The starting design is a nanobody that sits across the β-strands of a Gnk2-homologous domain-containing protein from Arabis nemorensis, making contact mainly through CDR2 and CDR3. All structures and binding changes here are computed, reflecting a prediction model's assessment of each interface rather than any measurement.

Target sequence: MIDYENTFSMQNPNNVSEDTKSFNKKAMDFLHKLVLKALIPDGIYVVDYAAGEERLGENKLYAMVQCAKITGKCKACLESAIKELSKCCGGKQGARVVLGISCNLRYELYPFLSK

Starting nanobody: EVQLQASGGGLVQAGGSLRLSCAASGSDSRYNVRAWYRQSPGKERELVAKSDGNLYSYADSVKGRFTISNDAAKNTVDLQMNSLKPEDTAVYYCNAFRLDGRRGFTRGDSVWGQGTQVTVSS

This is the structural model for those sequences.
């Protein structure tokens, strides 16, 4: 069950300096790649999770996707979160979309994950 | 467990400013998304501002006028409200939402504070 009732998004107040359409496509493509990576079976963890970084011109994009396996529809949940991201947060230097306890994703132009 | 206490409401003239504060006690750093909501009579509760310290969300009606921020000296999450309008009159509530780590389960639950009344006279 996807939990749509406790949804929200947040964004970096700053816009990217590059072409917004090009940036958004690259960011979305990278997030879709992370969704596929997160769904690869990884043992006994209770979440589907992937994180990574990708160079976008002079900037580096850092991102994560996360979904509770009990959701049972993690690909659909994360794809819905990416759709919401395109509605709320295009051209921003960072954003996060949270679909309650089901799934969430985040990207930034700086490292925000502990190693 | 976290308990929230909102303060700073009051009566102010249109064009004026107020600063609301939300103190948290019971110390749980996993309640890392903080927010202010408001509710006017006869209306549903609406988001005013939300932030985790790095990312932000503001209602369109308050963008450029309101700012959510941490006040480390007072250990509060504040809402600075400038250029106030009569339509900002409402009970303001603070909220904290819990987002847990990477490969552990993300536990999304929230805690609400009691409201504080803001009244903006024309």
């Amino acid at each position: 069950m996807i939990d749509y009732e406790n949804t929200f998004s947040m964004q970096n107040p700053n816009n990217v300096s590059e072409d917004t359409k090009s940036f958004n496509k690259k960011a979305m493509d990278f997030l879709h790649k992370l969704v596929l990576k997160a769904l690869i079976p990884d043992g006994i963890y209770v979440v589907d999770y992937a994180a990574g970084e990708e160079r976008l011109g002079e900037n580096k994009l850092y991102a994560m996707v996360q979904c509770a396996k009990i959701t049972g529809k993690c690909k659909a949940c994360l794809e819905s979160a990416i759709k919401e991201l395109s509605k709320c947060c295009g051209g921003k230097q960072g954003a996060r979309v949270v679909l309650g306890i089901s799934c969430n994703l985040r990207y930034e132009l700086y490292p925000f994950l502990s190693k | 467990e976290v308990q929230l206490q909102a303060s700073g409401g009051g009566l102010v003239q249109a064009g004026g400013s107020l600063r609301l504060s939300c103190a948290a006690s019971g110390s749980d750093s996993r309640y890392n998304v903080r927010a202010w909501y408001r509710q006017s009579p006869g209306k549903e509760r609406e988001l005013v501002a939300k932030s985790d310290g790095n990312l932000y969300s503001y209602a369109d009606s308050v963008k450029g006028r309101f700012t959510i921020s941490n006040d480390a000296a007072k250990n509060t999450v504040d809402l600075q409200m400038n250029s106030l309008k009569p339509e900002d009159t409402a009970v303001y509530y603070c909220n904290a939402f819990r987002l847990d780590g990477r490969r552990g389960f993300t536990r999304g639950d929230s805690v609400w504070g009691q409201g504080t009344q803001v009244t903006v006279s024309s």

Numbering is sequential along each chain, with no antibody scheme, and residues are the binder's unless marked as the target's. Val33 and Lys50 cover target Phe8 and Met10, Asp52 pairs with target Arg106, and Leu55 nestles beside target Met10 and Arg96. CDR3 stretches from target Val98 past target Gln66 to target Tyr45 and Tyr49. This design is the initial baseline.

Lys50Ser/Ser51Thr/Arg103Val replaces the lysine on target Phe8 and Met10, a serine grazing Met10, and an arginine that pairs with target Asp42 and lies against target Tyr45 and Tyr49. The variant is expected to be a much weaker binder than the baseline. Ser50 and Thr51 only skim the surface, and Val103 finds no lasting partner. Shortening the side chains at 50 and 103 probably leaves hydrophobic target surface uncovered.

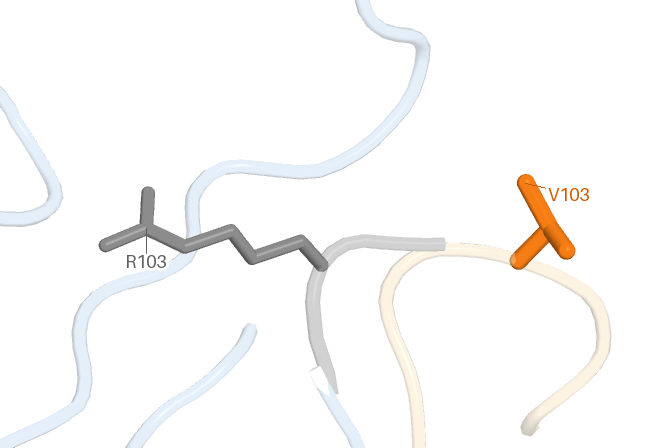
Arg103Val, with the old binder overlaid on the new pose, the old side chain gray and the new one orange; target residues, blue in close-ups, are too distant to appear. Dashes in these pictures mark polar contacts in a single prediction; the description keeps to bonds found in a majority of the models.

In Leu99Glu/Arg103Gln, the leucine resting on target Arg96 and Val98 changes along with the same arginine. Again the prediction is a much weaker binder. Glu99 forms a salt bridge with target Arg96 but gives up the leucine's packing, Gln103 makes only glancing contact, and Val33 comes off target Phe8 and Met10. The new charge pair apparently cannot replace what is lost.

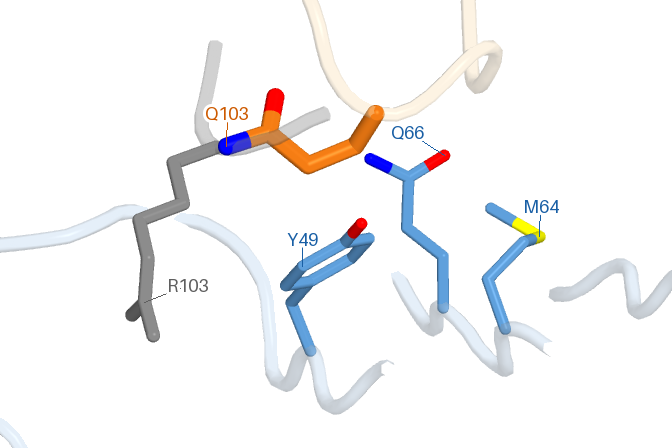
Arg103Gln beside target Tyr49, Met64 and Gln66, with the old binder overlaid on the new pose.

Tyr56Pro/Gly104His alters a tyrosine that leans on target Pro13 and bonds backbone to backbone with target Gln11, plus a glycine brushing target Val47 and Gln66. A far weaker binder is expected, and the model cannot place it reliably. Proline lacks an amide hydrogen and could disrupt the backbone pairing, while histidine may crowd the space that glycine occupies.

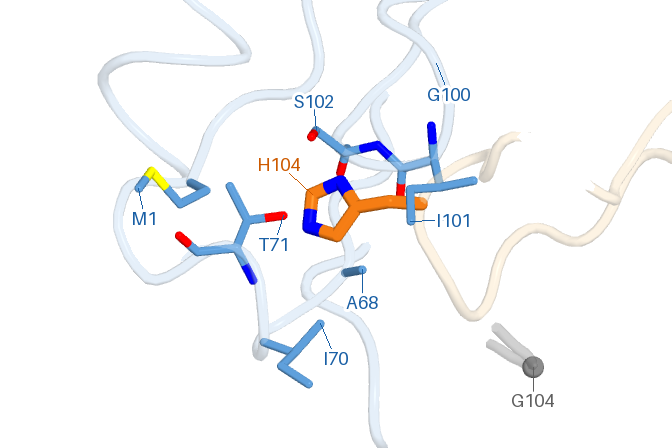
Gly104His overlaid on the earlier pose, among target Met1, Ala68, Ile70, Thr71, Gly100, Ile101 and Ser102.

Asp52Glu/Asp100Ile/Arg103Phe changes the aspartate at target Met10 and Arg106, another that skims target Gln66, and the arginine paired with target Asp42. This variant is expected to be a stronger binder and becomes the baseline. In a shifted pose, Glu52 bridges to both target Arg96 and Arg106. Ile100 lies against target Gln66, Cys67 and Ala68, with a backbone hydrogen bond to that glutamine, and Phe103 meets target Tyr45. Longer acidic reach and added nonpolar contact may both help; the salt bridge from position 103 is evidently dispensable in this combination.

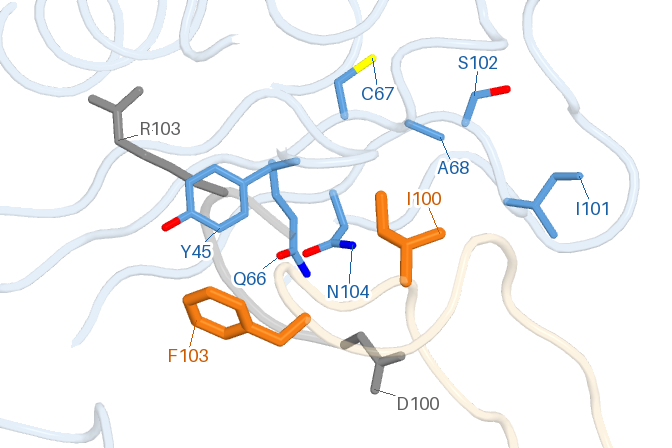
Asp100Ile/Arg103Phe near target Tyr45, Gln66, Cys67 and Ala68, with the old binder overlaid on the new pose.

Asn54Leu/Tyr56Gly/Thr106Asn involves an asparagine loosely touching the target around Tyr110, the tyrosine on target Pro13, and a threonine now against target Val46. The result is a weaker predicted binder. Leu54 settles on target Tyr110 and Gly56 keeps the backbone bond, but packing against target Pro13 and Val46 disappears. Glycine may also make CDR2 too flexible.

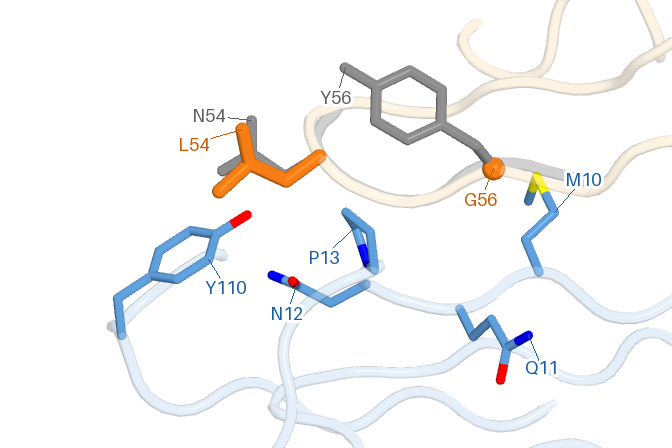
Asn54Leu/Tyr56Gly with target Met10, Gln11, Asn12, Pro13 and Tyr110.

Asn32Asp/Ser51Val/Leu99Gln exchanges residues in faint contact with target Arg96 and Met10, respectively, and the leucine on target Val98. The model expects a much weaker binder. The pose moves, Asp32 and Gln99 hold no stable contacts, and Val33 leaves target Phe8 and Met10. A polar side chain at 99 is a plausible cause, as with glutamate earlier.

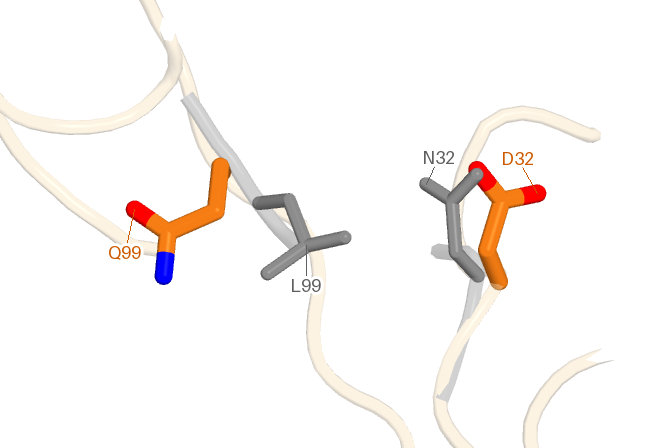
Leu99Gln/Asn32Asp, with the old binder overlaid on the new pose and no target residue near enough to draw.

Asn32Asp/Thr106Ala repeats the substitution near target Arg96 and trims the threonine on target Val46. It is expected to be about as strong a binder as the baseline, which is retained. Neither new residue engages the target, though Leu99 gains contact with target Arg96. Both positions seem to contribute little, making Asn32Asp an unlikely explanation for the preceding loss.

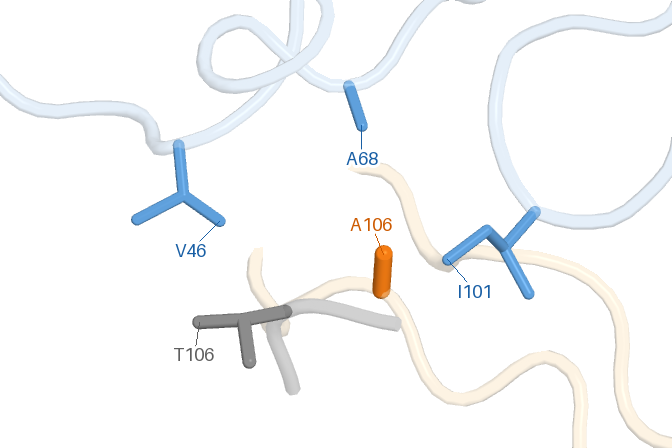
Thr106Ala with target Val46, Ala68 and Ile101.

Tyr56Phe/Arg102Gly takes the hydroxyl from the ring on target Pro13 and removes the side chain lying along target Tyr45 and Tyr49. A much weaker binder is predicted. Phe56 preserves the tyrosine's contacts, whereas Gly102 leaves the target tyrosines and bonds through its backbone to target Asn104 as the pose shifts. This points toward the loss of arginine, whose long chain and flat cationic tip suit aromatic rings.

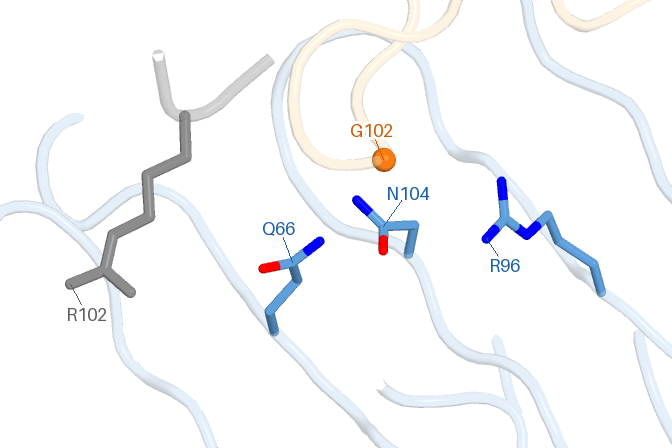
Arg102Gly near target Gln66, Arg96 and Asn104, with the old binder overlaid on the new pose.

With Glu52Ala/Arg102Asn, the glutamate bridging target Arg96 and Arg106 changes together with the arginine on the target tyrosines. This is expected to be a far weaker binder, and no dependable pose emerges. Removing anchors from both CDR2 and CDR3 could explain it, although their shares cannot be separated.

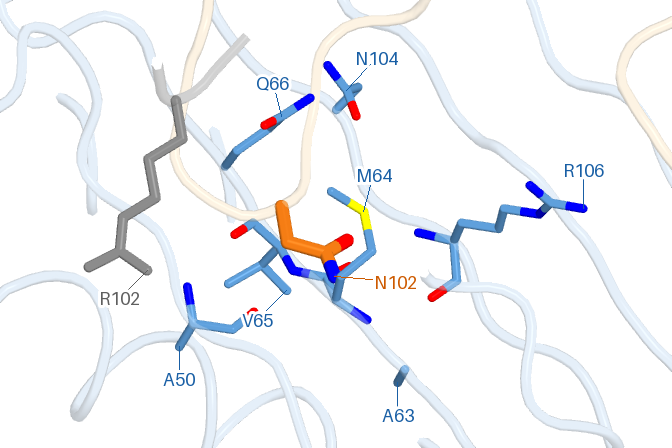
Arg102Asn overlaid on the earlier pose, near target Met64, Val65, Gln66, Asn104 and Arg106.

Lys50Arg/Ser51Arg/Ile100Phe/Gly108Tyr replaces the lysine on target Phe8 and Met10, its lightly touching neighbour, the isoleucine on target Gln66 through Ala68, and a glycine grazing target Ile101. The predicted binder is neither clearly stronger nor weaker, so the baseline stays. Arg50 packs as lysine does, and Arg51 remains peripheral. Phe100 loses most of the isoleucine's contact, while Tyr108 gains target Gly100 and Ile101, so loss and gain may cancel.

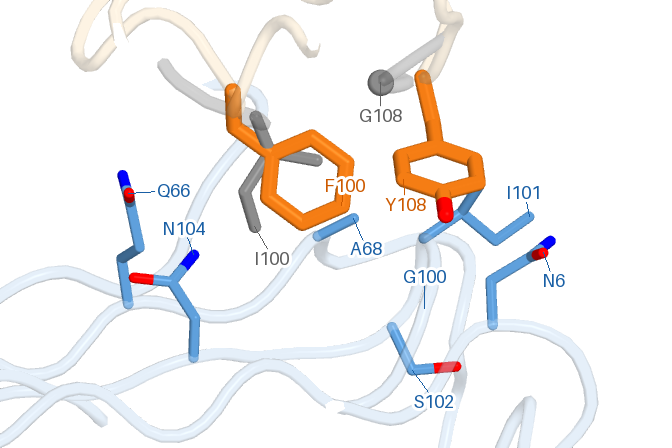
Ile100Phe/Gly108Tyr with target Gln66, Ala68, Gly100 and Ile101.

Phe97Asn/Leu99Tyr swaps the residues resting on target Phe8 and Val98, respectively. The variant is expected to be a weaker binder. Neither replacement keeps a steady contact, the pose shifts, and Val33 loses target Phe8 and Met10. Asparagine may be too small and polar for this patch, and tyrosine too bulky for the leucine's place.

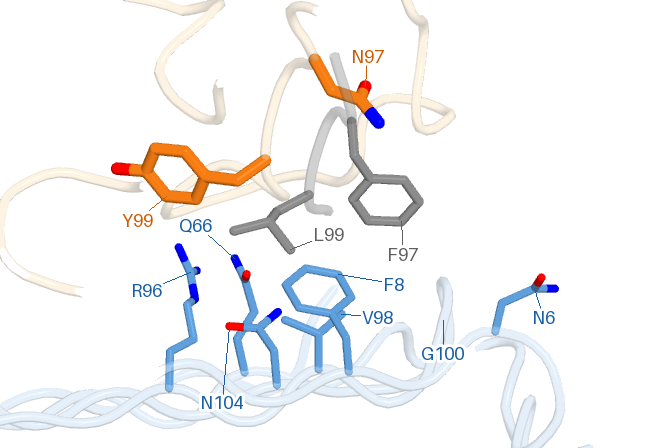
Leu99Tyr/Phe97Asn with target Phe8, Gln66, Arg96 and Val98.

Leu55Glu/Ser57Leu/Phe103Leu/Thr106Ser changes the leucine enclosed by target Met10 to Asn12, Gly94 to Arg96, and Arg106. It also alters a serine that touches target Met10 and bonds to the backbone of target Ser9, and the residues on target Tyr45 and Val46. The expectation is a far weaker binder, with no trustworthy placement. Burying a charge at 55 or crowding position 57 could be responsible, but there are no contacts to confirm either.

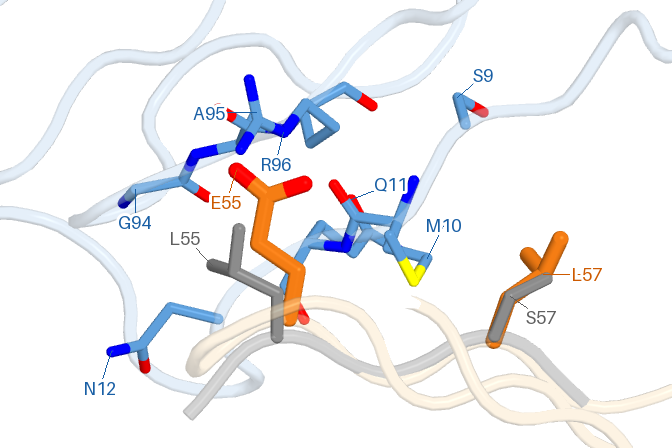
Leu55Glu/Ser57Leu overlaid on the earlier pose, with target Ser9 to Asn12 and Gly94 to Arg96.

Ser57Ala/Phe97Tyr removes the hydroxyl from the serine bonded to target Ser9 and adds one to the ring on target Phe8. A stronger binder is expected, and both substitutions enter the baseline. Ala57 still touches target Met10, without the hydrogen bond, and Tyr97 stays on target Phe8. These contacts do not explain the gain.

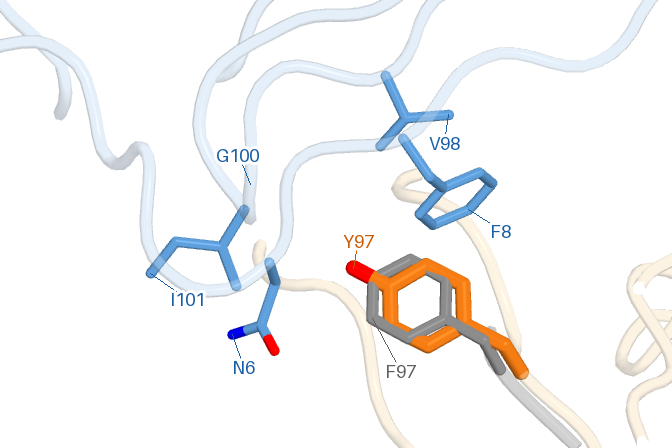
Phe97Tyr with target Asn6, Phe8, Val98, Gly100 and Ile101.

Gly104Ser/Arg107Lys affects a glycine just reaching target Val46 and an arginine lying on target Ile101. Against the new baseline, it is predicted to be a much weaker binder. Ser104 only brushes target Gln66, Lys107 disengages, and Ile100 loses its packing against target Gln66 and Cys67. The loop may need glycine's backbone freedom at 104, consistent with the histidine variant, though the lost arginine contact could also matter.

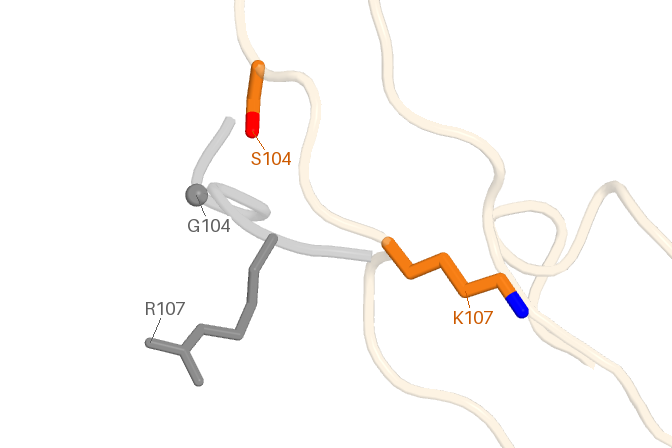
Gly104Ser/Arg107Lys, with the old binder overlaid on the new pose and no target residue within drawing range.

Ser51Val/Leu99Arg revisits the serine skimming target Met10 and the leucine on target Arg96 and Val98. The pair yields a much weaker predicted binder. Arg99 puts positive charge beside target Arg96, the pose moves, and both Val33 and Tyr97 lose target Phe8. Repulsion probably adds to a broader problem, since acidic, neutral polar and aromatic replacements at 99 also accompany losses.

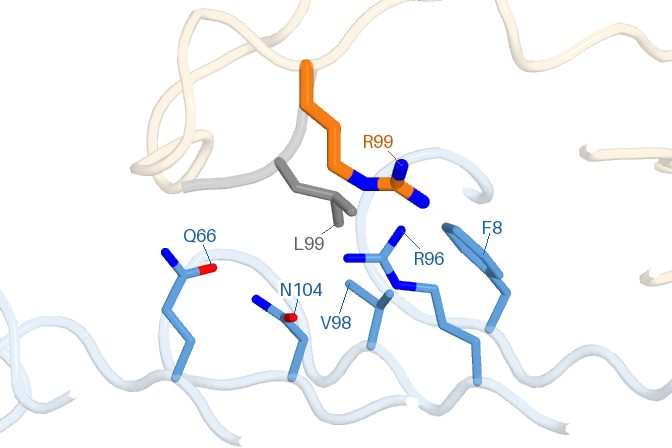
Leu99Arg with target Phe8, Gln66, Arg96, Val98 and Asn104.

Asn54Tyr/Tyr56Lys/Gly101Asn/Arg102Ile changes the asparagine near target Tyr110, the tyrosine on target Pro13, a glycine grazing target Val47 and Gln66, and the arginine on target Tyr45 and Tyr49. It is expected to be a far weaker binder. Tyr54 gains packing with target Tyr110, Lys56 keeps only the backbone bond, and Asn101 stays marginal. Ile102 has no lasting contact, and Val33 slips off the target. Losing Arg102 is again a likely contributor.

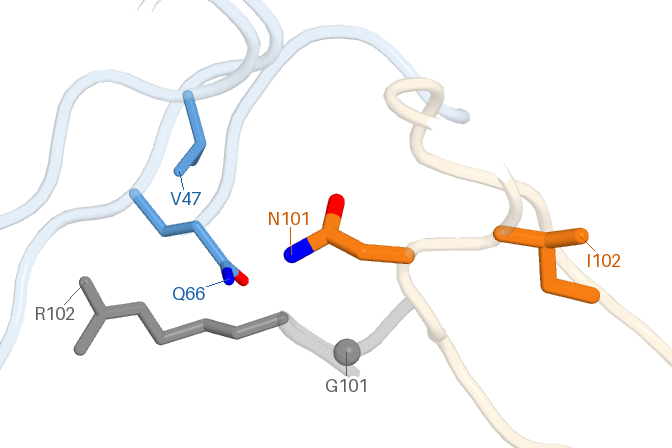
Arg102Ile/Gly101Asn near target Val47 and Gln66, with the old binder overlaid on the new pose.

Asn54Pro/Tyr56Ile/Arg98Gly/Asp109Glu alters the same CDR2 residues near target Tyr110 and Pro13, plus two CDR3 residues with no stable target partner. The model expects a stronger binder, and this becomes the baseline. Pro54 rests on target Tyr110, Ile56 keeps the backbone bond to target Gln11, and Gly98 and Glu109 remain unengaged. Glu52, Leu55 and Ile100 gain packing with target Arg106, Glu108 and Ile101, respectively, while other contacts lapse, including Tyr97 on target Phe8. Proline may steady the CDR2 turn, with isoleucine suiting the adjoining extended backbone, but an indirect effect from CDR3 is also possible.

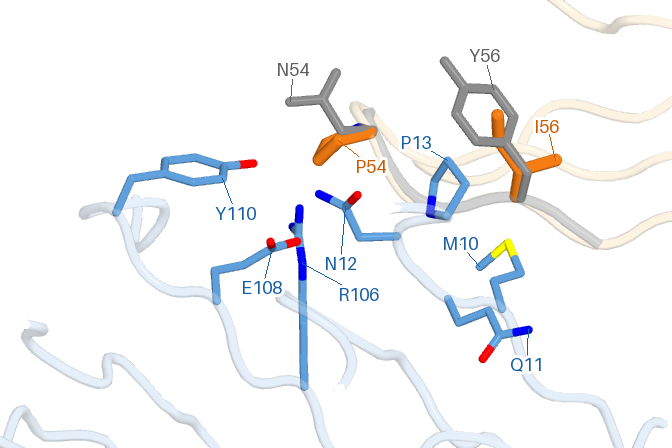
Asn54Pro/Tyr56Ile with target Met10 to Pro13, Arg106, Glu108 and Tyr110.

This baseline is the best design overall and is expected to be a much stronger binder than the start, with a confidently modelled interface. It carries Asp52Glu/Asn54Pro/Tyr56Ile/Ser57Ala/Phe97Tyr/Arg98Gly/Asp100Ile/Arg103Phe/Asp109Glu.

Final nanobody: EVQLQASGGGLVQAGGSLRLSCAASGSDSRYNVRAWYRQSPGKERELVAKSEGPLIAYADSVKGRFTISNDAAKNTVDLQMNSLKPEDTAVYYCNAYGLIGRFGFTRGESVWGQGTQVTVSS

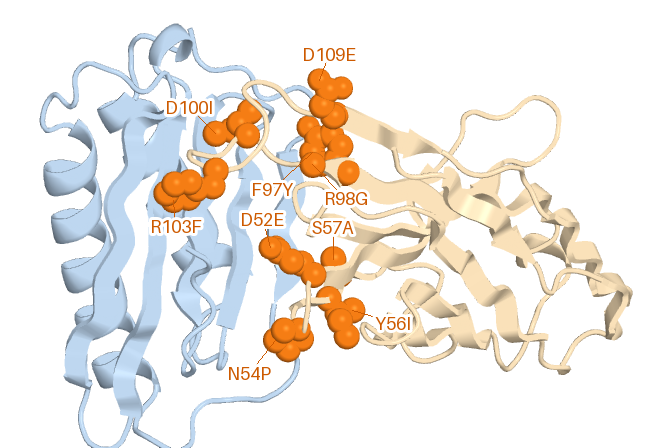
The whole final complex, with the target pale blue, the binder pale orange, and side chains that differ from the start as orange spheres.

Because every variant combines substitutions, preferences at single positions are inferences. The predictions favor covering target Phe8 and Met10 with Val33 and a long side chain at 50, either lysine or arginine. In CDR2 they favor glutamate at 52 to reach target Arg96 and Arg106, an enclosed leucine at 55, and a small residue at 57. Position 56 supplies a backbone bond to target Gln11 and need not be aromatic. Proline fits at 54, although contact with target Tyr110 alone does not ensure a gain.

In CDR3, the predictions favor leucine at 99 against target Arg96 and Val98, isoleucine at 100 beside target Gln66, and glycine at 104. The target's Tyr45 and Tyr49 are best served by phenylalanine at 103 and arginine at 102, which also pairs with target Asp42 in the final design. Positions 32 and 106 appear more tolerant. The changes to avoid are charged, polar or bulky residues at 99, loss of Arg102, charge at 55, and proline or glycine at 56, along with anything that pulls Val33 off target Phe8 and Met10, a recurring feature of the weaker predicted binders.